# Fitting a minibinder to YdaF

The starting design is a 76-residue minibinder with no well-defined resting place on its target, the ribosomal N-acetyltransferase YdaF. All structures and binding effects here are computed, not measured.

Target sequence: MRTEVDFLARGPRVGIRNFTLEDSEEFITLAAASRALHTPWLFPPTDPAAYATYANRLRTDPTRHGFLVCERSDGRIAGFININNVVEGAFLSGALGYGAFAPAAGRGLMAEGLGLVVRHAFTTLGLHRLEANIQPANAASINLVRRAGFRLEGYSPDFLFLDGAWRDHERWAITEEMTRRGGAGGARETPGARGHDDTTG

Starting binder: MEPEFELTSVGRFPNGNIIIYARPKDPADWPPDDDPFDYSNIMVFVIDPDGKIWPVEDTPQYRAAKRWVRRTFLGE

Computed backbone of the complex, before any changes:
Amino acid sequence: MRTEVDFLARGPRVGIRNFTLEDSEEFITLAAASRALHTPWLFPPTDPAAYATYANRLRTDPTRHGFLVCERSDGRIAGFININNVVEGAFLSGALGYGAFAPAAGRGLMAEGLGLVVRHAFTTLGLHRLEANIQPANAASINLVRRAGFRLEGYSPDFLFLDGAWRDHERWAITEEMTRRGGAGGARETPGARGHDDTTG
Amino acid sequence: MEPEFELTSVGRFPNGNIIIYARPKDPADWPPDDDPFDYSNIMVFVIDPDGKIWPVEDTPQYRAAKRWVRRTFLGE
């Protein structure tokens, strides 16, 4: 059973917390049920051994931070948001990866979770910048980061080998200064928000 | 033998930083496939305006990758 004391940060509907090994059964069940939502963008673990390796790496690798997005009402996992490839020093930046699980998709929960992760990264983790590399066809993911105040910085042809081919990606980024200015970081959902804005970047 | 690397992306910032995304060429040098994003084999480096390479990580793989970055982007 999870409690409010386990959250690193909370919003009205969700909190964010660390991965644990005890999350394995819930996570892999949700990942298996969400294959249609995740393909072709993202491939989370669907078996206990793969989950354990993944969760342990997020806990122990200083270049990674993993967060589960959980509903405050019942503690169920709604999705996950990770910061990868953290570079310190003159950059203080990391690259986001994230995915909603199907039961929670299309409800704005990942948008709220992303806002919590961005704030946590800039206040607690001491980062200056976060980026998201998103395939141009993944409109839901692009809409998610655009609403969160990310700005398009560039385009990377043949960036990653995914699902049998090299895939182009757009690079979106947000800095701490951008969140302090307001306006640019507005995260209001539009009426009729699509369920695809919770997919991976 | 030192692993070979390939450039997957490069970016240039107005402050003079160069960001480099690289992958080991040989899949045998990729970490186990345990990352849901299949990005665990992407390494990110920044060359600052003074020519210093970040991150300062000093594992054998990072040392090999930084030598490749120096040869490829700094003419060393």

Each variant makes replacements in the working design, the best binder so far, and is compared with it.

## 1. S40W and W54Y

Is binding impaired by S40W in a loop and W54Y in strand 4, where the original contacts are unknown? Yes, it is predicted to suffer. The binder's placement stays uncertain, and neither replacement can be blamed alone.

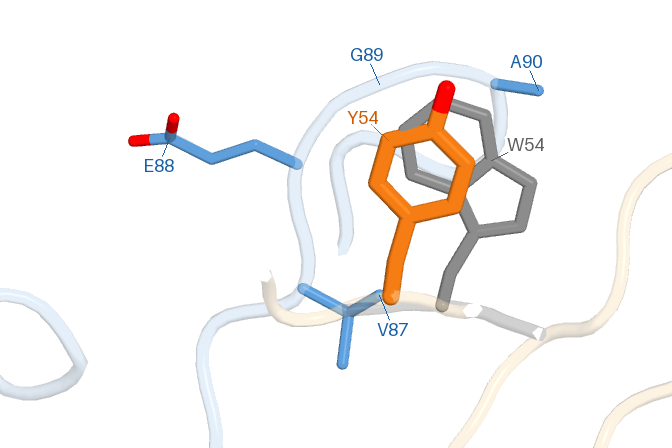
W54Y near target Val87, Glu88, Gly89 and Ala90, with the old side chain gray, the new one orange and target residues blue. Throughout, dashed lines are the polar contacts of just the one model drawn; the discussion ignores those that don't recur across predictions.

## 2. F13D

Does F13D, trading a strand 1 ring for a negative charge, raise, lower or preserve predicted binding? It roughly preserves it. Neither residue has reliable contacts to interpret, and the binder keeps Phe13.

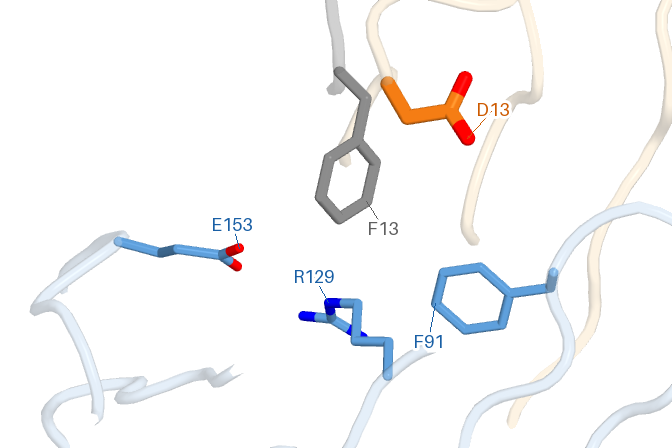
F13D beside target Phe91, Arg129 and Glu153.

## 3. V46F

Does V46F, in strand 3, reduce affinity? Yes, computed affinity decreases. The ring may be too bulky, though no dependable complex is available to show this.

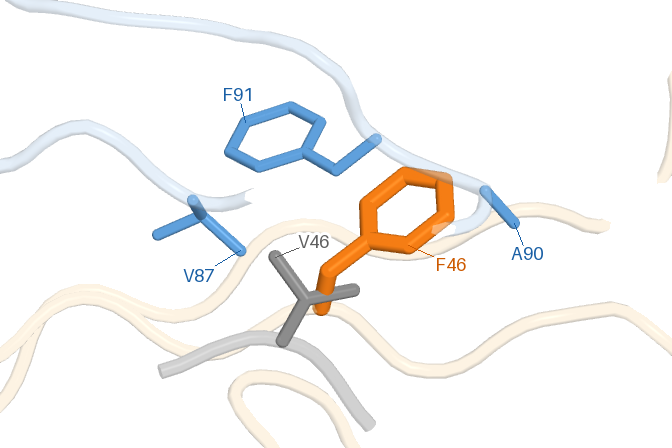
V46F beside target Val87, Ala90 and Phe91.

## 4. Y21F

Does Y21F, removing a hydroxyl from strand 2, sacrifice binding strength? Yes, predicted strength falls. The hydroxyl may serve as a hydrogen-bonding group, but contacts remain unresolved.

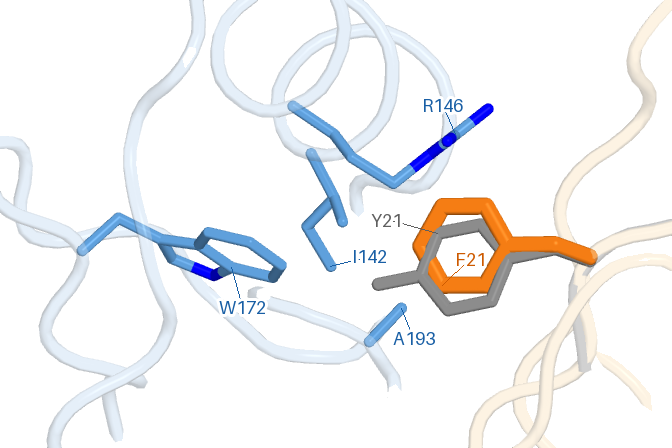
Y21F, with the old binder overlaid on the new pose, near target Ile142, Arg146, Trp172 and Ala193.

## 5. P36D

How does the loop replacement P36D affect the bound state? It is destabilised in the model. Proline restricts the backbone, so its loss may loosen the loop, although neither version docks convincingly.

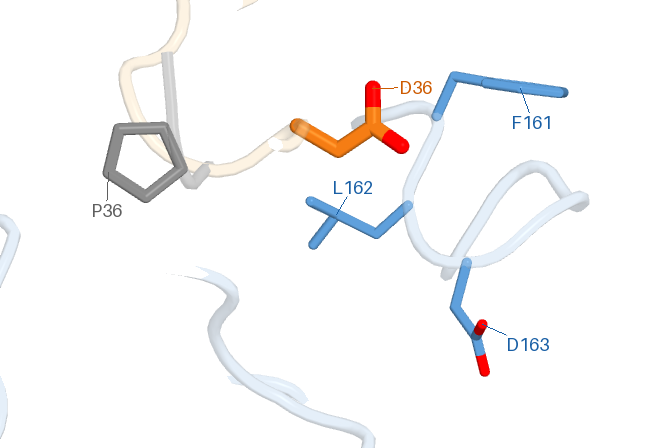
P36D, with the old binder overlaid on the new pose, near target Phe161, Leu162 and Asp163.

## 6. T8L and P31F

Is binding impaired by larger hydrophobic side chains, T8L in strand 1 and P31F in a loop? Yes, the prediction worsens. No trustworthy contacts explain why, and the two effects cannot be separated.

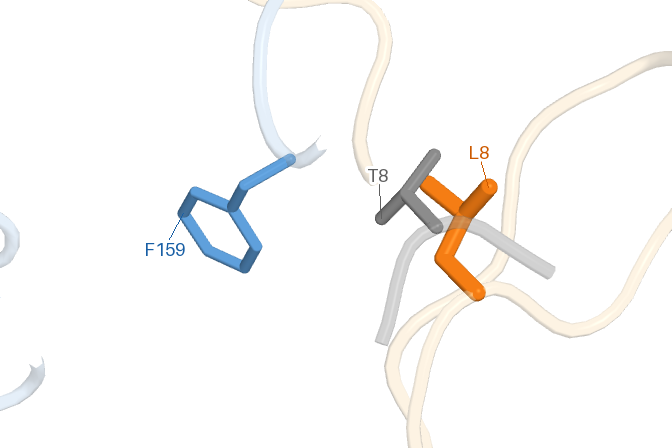
T8L beside target Phe159.

## 7. I19A

Does I19A, shortening a strand 2 side chain with no established partner, raise, lower or preserve binding? Predicted binding stays about level. Binder Ala19 can now be placed against target Phe91, but this brings no clear advantage, so the starting design stays.

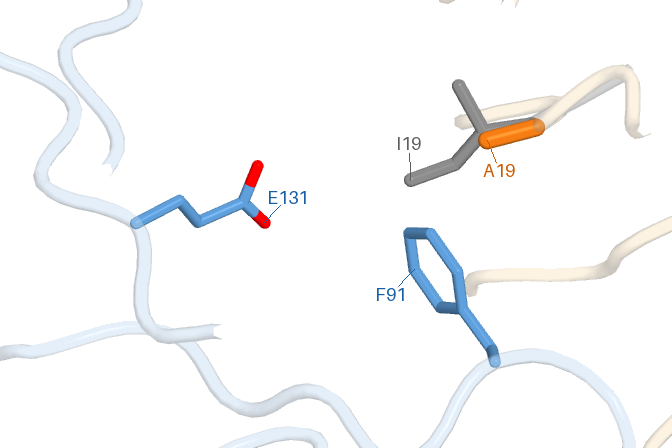
I19A beside target Phe91 and Glu131.

## 8. I42A

Does I42A, trimming a loop side chain, reduce affinity? Yes, modelled affinity drops. Lost hydrophobic surface is a plausible cause, though neither version has a settled position.

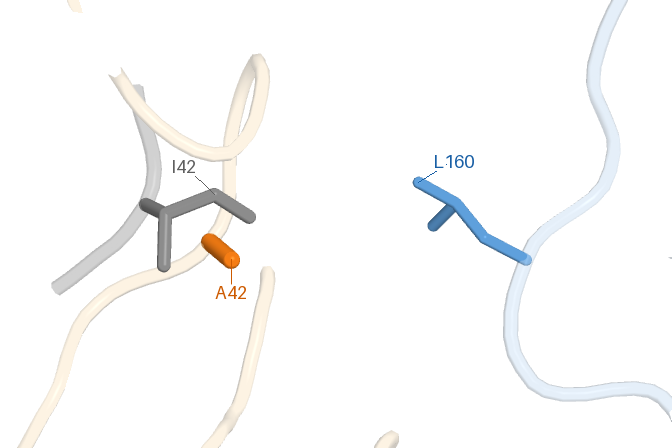
I42A beside target Leu160.

## 9. Y21R

Does Y21R, exchanging a strand 2 ring for a flexible, positive side chain, sacrifice strength? Yes, weaker binding is predicted, again without clear contacts. Since phenylalanine also fares worse, this position may need both tyrosine's ring and its hydroxyl.

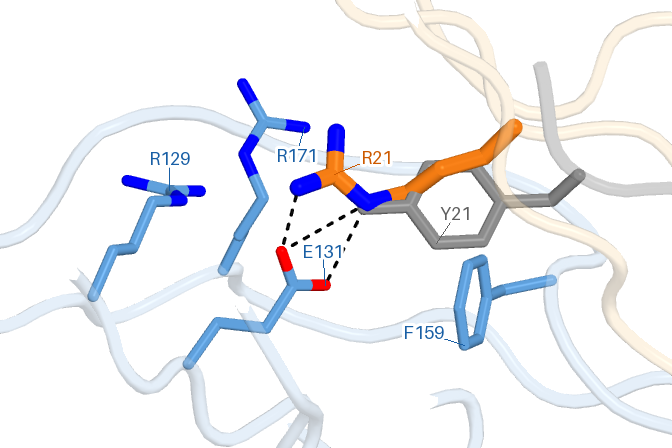
Y21R among target Arg129, Glu131, Phe159 and Arg171.

## 10. G11V

Binder Gly11, in strand 1, has no side chain and no established contacts. What does G11V do to the bound state?

It is predicted to stabilise it greatly, and this variant becomes the working design. Binder Val11 only grazes target Arg171, which hardly explains so large a gain. Valine favors strand geometry far more than glycine does, so it may steady the sheet that faces the target.

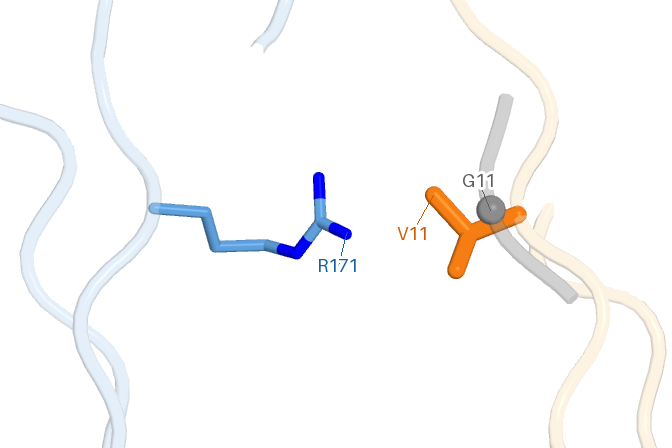
G11V beside target Arg171.

## 11. D34F and Y39F

In the binder's loop, Asp34 rests against target Thr53 and forms a salt bridge with Arg57, while Tyr39 meets target Asn84, Ala95 and Leu160. Is binding impaired by D34F with Y39F?

Yes, predicted binding weakens. Binder Phe34 merely brushes target Arg57, and Phe39 lies against target Leu162. Binder Asp33 and Asp35 take up salt bridges with target Arg57, but Asp35 loses target Arg64. Binder Pro36 also loses its backbone hydrogen bond to target Phe43 and its contact with Pro44. Removing both polar groups may shift the loop into a poorer fit.

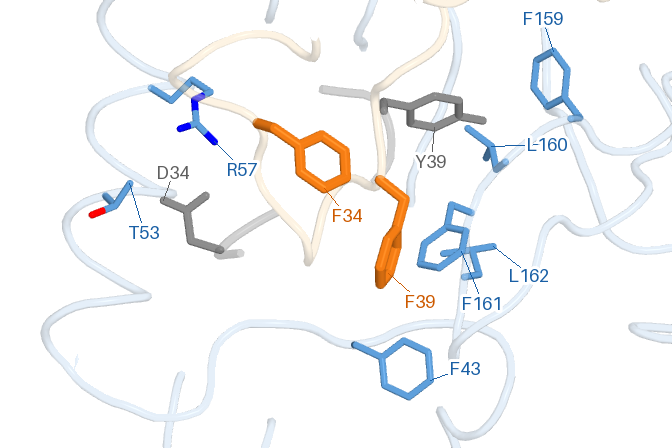
Y39F and D34F with target Phe43, Thr53, Arg57, Phe159, Leu160, Phe161 and Leu162.

## 12. I42M and Y62K

Binder loop residue Ile42 contacts target Leu160 and hydrogen-bonds through its backbone to target Asn85; binder Tyr62, in the helix, skims target Thr63. Do I42M and Y62K together raise, lower or preserve binding?

They lower it in the prediction. The contacts with target Leu160 and Thr63 survive, but the bond to Asn85 disappears. Binder Pro36 loses its bond to target Phe43, and binder Tyr39 leaves target Asn84. Flexible methionine might support the loop less well, although the helix replacement could also contribute.

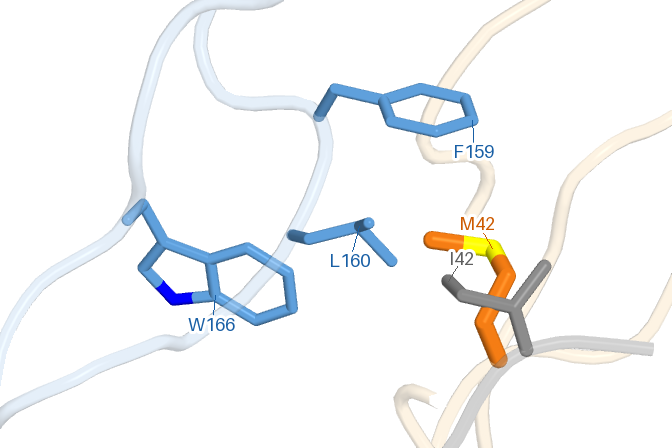
I42M beside target Phe159, Leu160 and Trp166.

## 13. T8A

Binder Thr8, in strand 1, makes only glancing contact with target Pro157, Phe159 and Trp166. Does T8A reduce affinity?

No, predicted affinity increases, and T8A joins the working design. Binder Ala8 settles against target Phe159, and binder Arg23 gains a hydrogen bond to the backbone of target Asp158, although binder Tyr39 loses target Asn84 and Ala95. A smaller side chain probably lets the sheet approach more closely, consistent with the poorer result for the pair containing T8L.

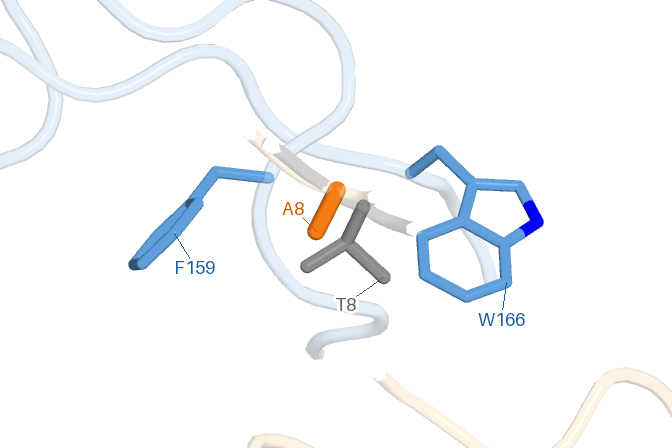
T8A beside target Phe159 and Trp166.

## 14. P55S

Binder Pro55, in strand 4, leans on target Val87. Does P55S sacrifice binding strength?

No, computed strength is about the same, and the working design keeps proline. Serine finds no lasting partner. Elsewhere, gains that include a hydrogen bond to target Arg171 and a salt bridge to Arg57 may offset losses at target Ala90, Pro44 and Glu88.

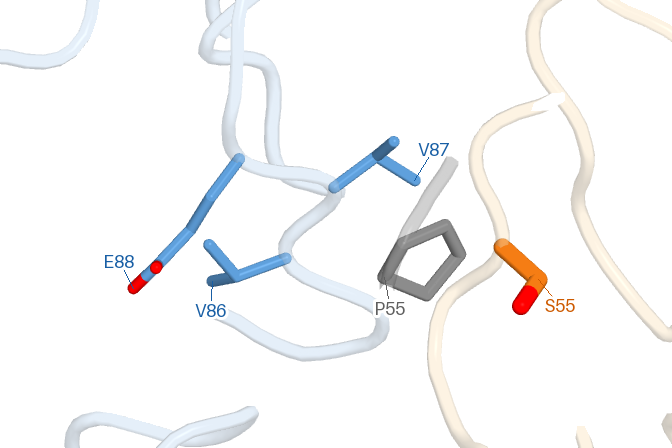
P55S beside target Val86, Val87 and Glu88.

## 15. D34S

Binder Asp34 now contacts target Thr53 and Tyr54, bonds to the latter's backbone and pairs with target Arg57. How does D34S affect the bound state?

Its predicted stability is essentially unaltered, and the replacement is not kept. Binder Ser34 has no consistent contact, while binder Phe37 trades target Phe80 for Pro44 and Pro45. This rearrangement may compensate, even though binder Asp35 and Pro36 each lose a contact too.

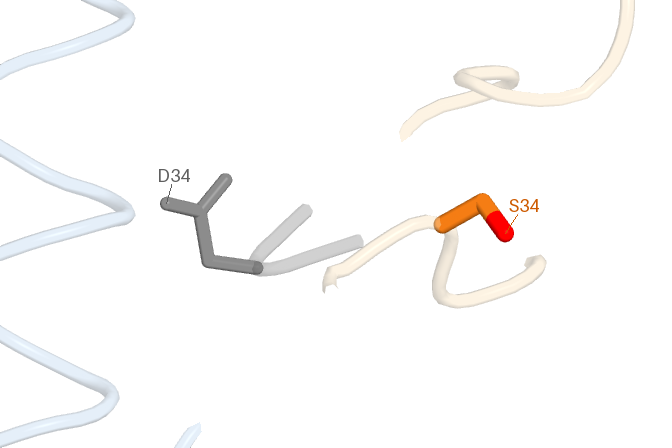
D34S, with the old binder overlaid on the new pose and no target residue near enough to draw.

## 16. F37Y

Binder loop residue Phe37 nestles among target Leu42, Phe80, Gly97 and Tyr98. Is binding impaired by F37Y?

No, it is predicted to hold about steady, and phenylalanine stays. The tyrosine lies instead against target Phe43, Pro44 and Pro45. Its hydroxyl may steer the ring to this neighbouring surface, which seems to serve comparably.

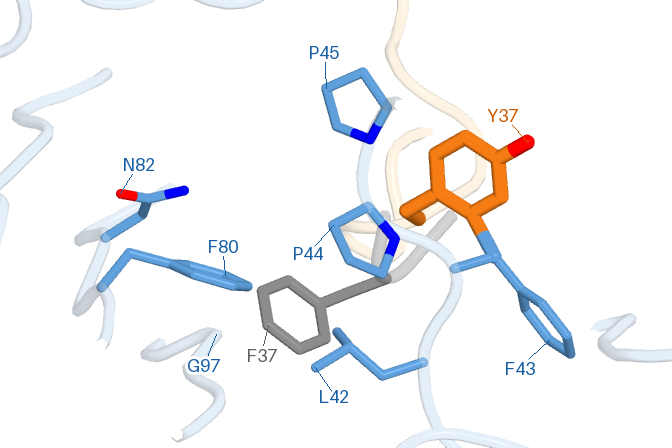
F37Y among target Leu42, Phe43, Pro44, Pro45, Phe80, Asn82 and Gly97.

## 17. I19A and D38Q

Binder Ile19, in strand 2, sits against target Phe91, and binder loop residue Asp38 just reaches target Leu160. Do I19A and D38Q reduce affinity?

No, modelled affinity rises, and both enter the working design. Binder Ala19 retains target Phe91, Gln38 meets target Leu162, and Val11 rests against target Arg171, while contacts with target Thr53, Arg64 and Phe159 are lost. Neutral glutamine may suit these leucines better than a charged aspartate. However, I19A alone was tried only in an earlier background, so neither replacement earns sole credit.

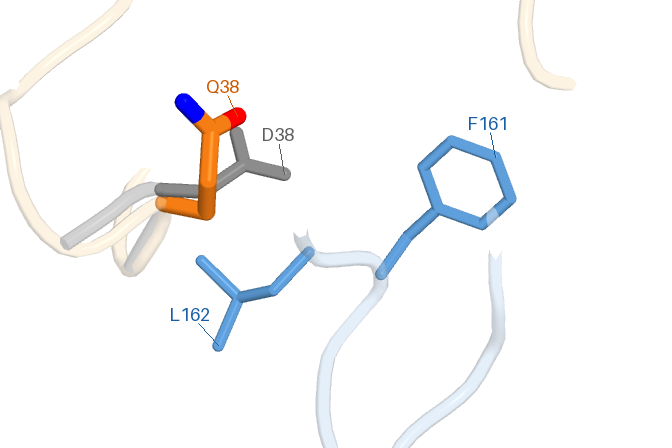
D38Q beside target Phe161 and Leu162.

## 18. P55S

Binder Pro55 still lies against target Val87. With I19A and D38Q in place, does P55S sacrifice strength?

No, predicted strength improves, and the replacement is kept. Binder Ser55 only brushes target Val87, but three contacts form elsewhere: binder Tyr39, Ile42 and Val56 meet target Leu96, Phe159 and Thr63, respectively. Releasing proline's constraint may let the binder settle differently. Since the same replacement makes little difference in variant 14, its benefit appears to depend on the surrounding sequence.

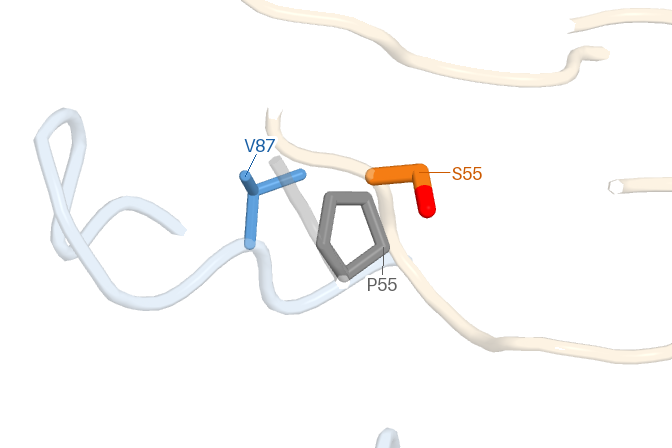
P55S beside target Val87.

## What does YdaF want from a binder?

Variant 18 is the best overall, carrying T8A, G11V, I19A, D38Q and P55S. It is predicted to bind far better than the start, with a confidently modelled interface.

Final binder: MEPEFELASVVRFPNGNIAIYARPKDPADWPPDDDPFQYSNIMVFVIDPDGKIWSVEDTPQYRAAKRWVRRTFLGE

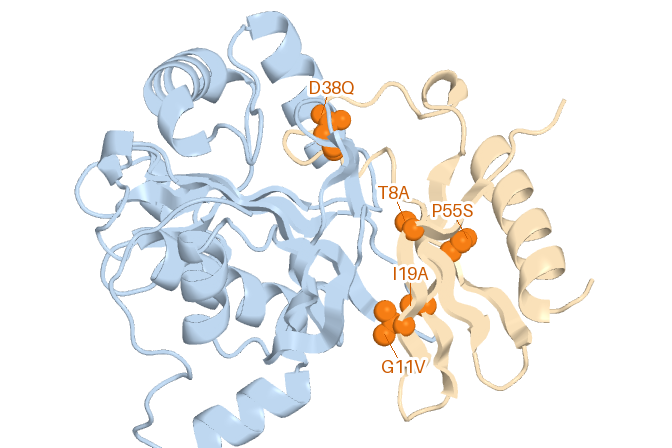
The final complex, with the target pale blue, the binder pale orange and side chains that differ from the start as orange spheres.

The predictions favor a binder sheet with strand-forming valine at position 11, the largest single gain, and small alanine at 8, facing target Phe159. Binder Phe13, Ala19 and Val46 gather around target Phe91, while binder Val44 and Val56 cover target Asn85 and Val87. Hydrogen bonds complete this face: binder Ser9 to target Ser156, Tyr21 to target Glu131, and Asn17 and Arg23 to the target's backbone.

In the binder's long loop, they favor Trp30 against target Phe161 and Trp166, Pro36 bonded to the backbone of target Phe43, and an aromatic ring at 37. Neutral Gln38 meets target Leu162, and binder Tyr39 and Ile42 share target Leu160. Further along, serine at binder position 55 helps only in the background containing Ala19 and Gln38.

The predictions argue against phenylalanine or arginine at binder position 21, aspartate at 36, alanine at 42 and phenylalanine at 46, although all are judged without a reliable pose. They also disfavor S40W with W54Y, T8L with P31F, D34F with Y39F, and I42M with Y62K, without showing which member of each pair is responsible.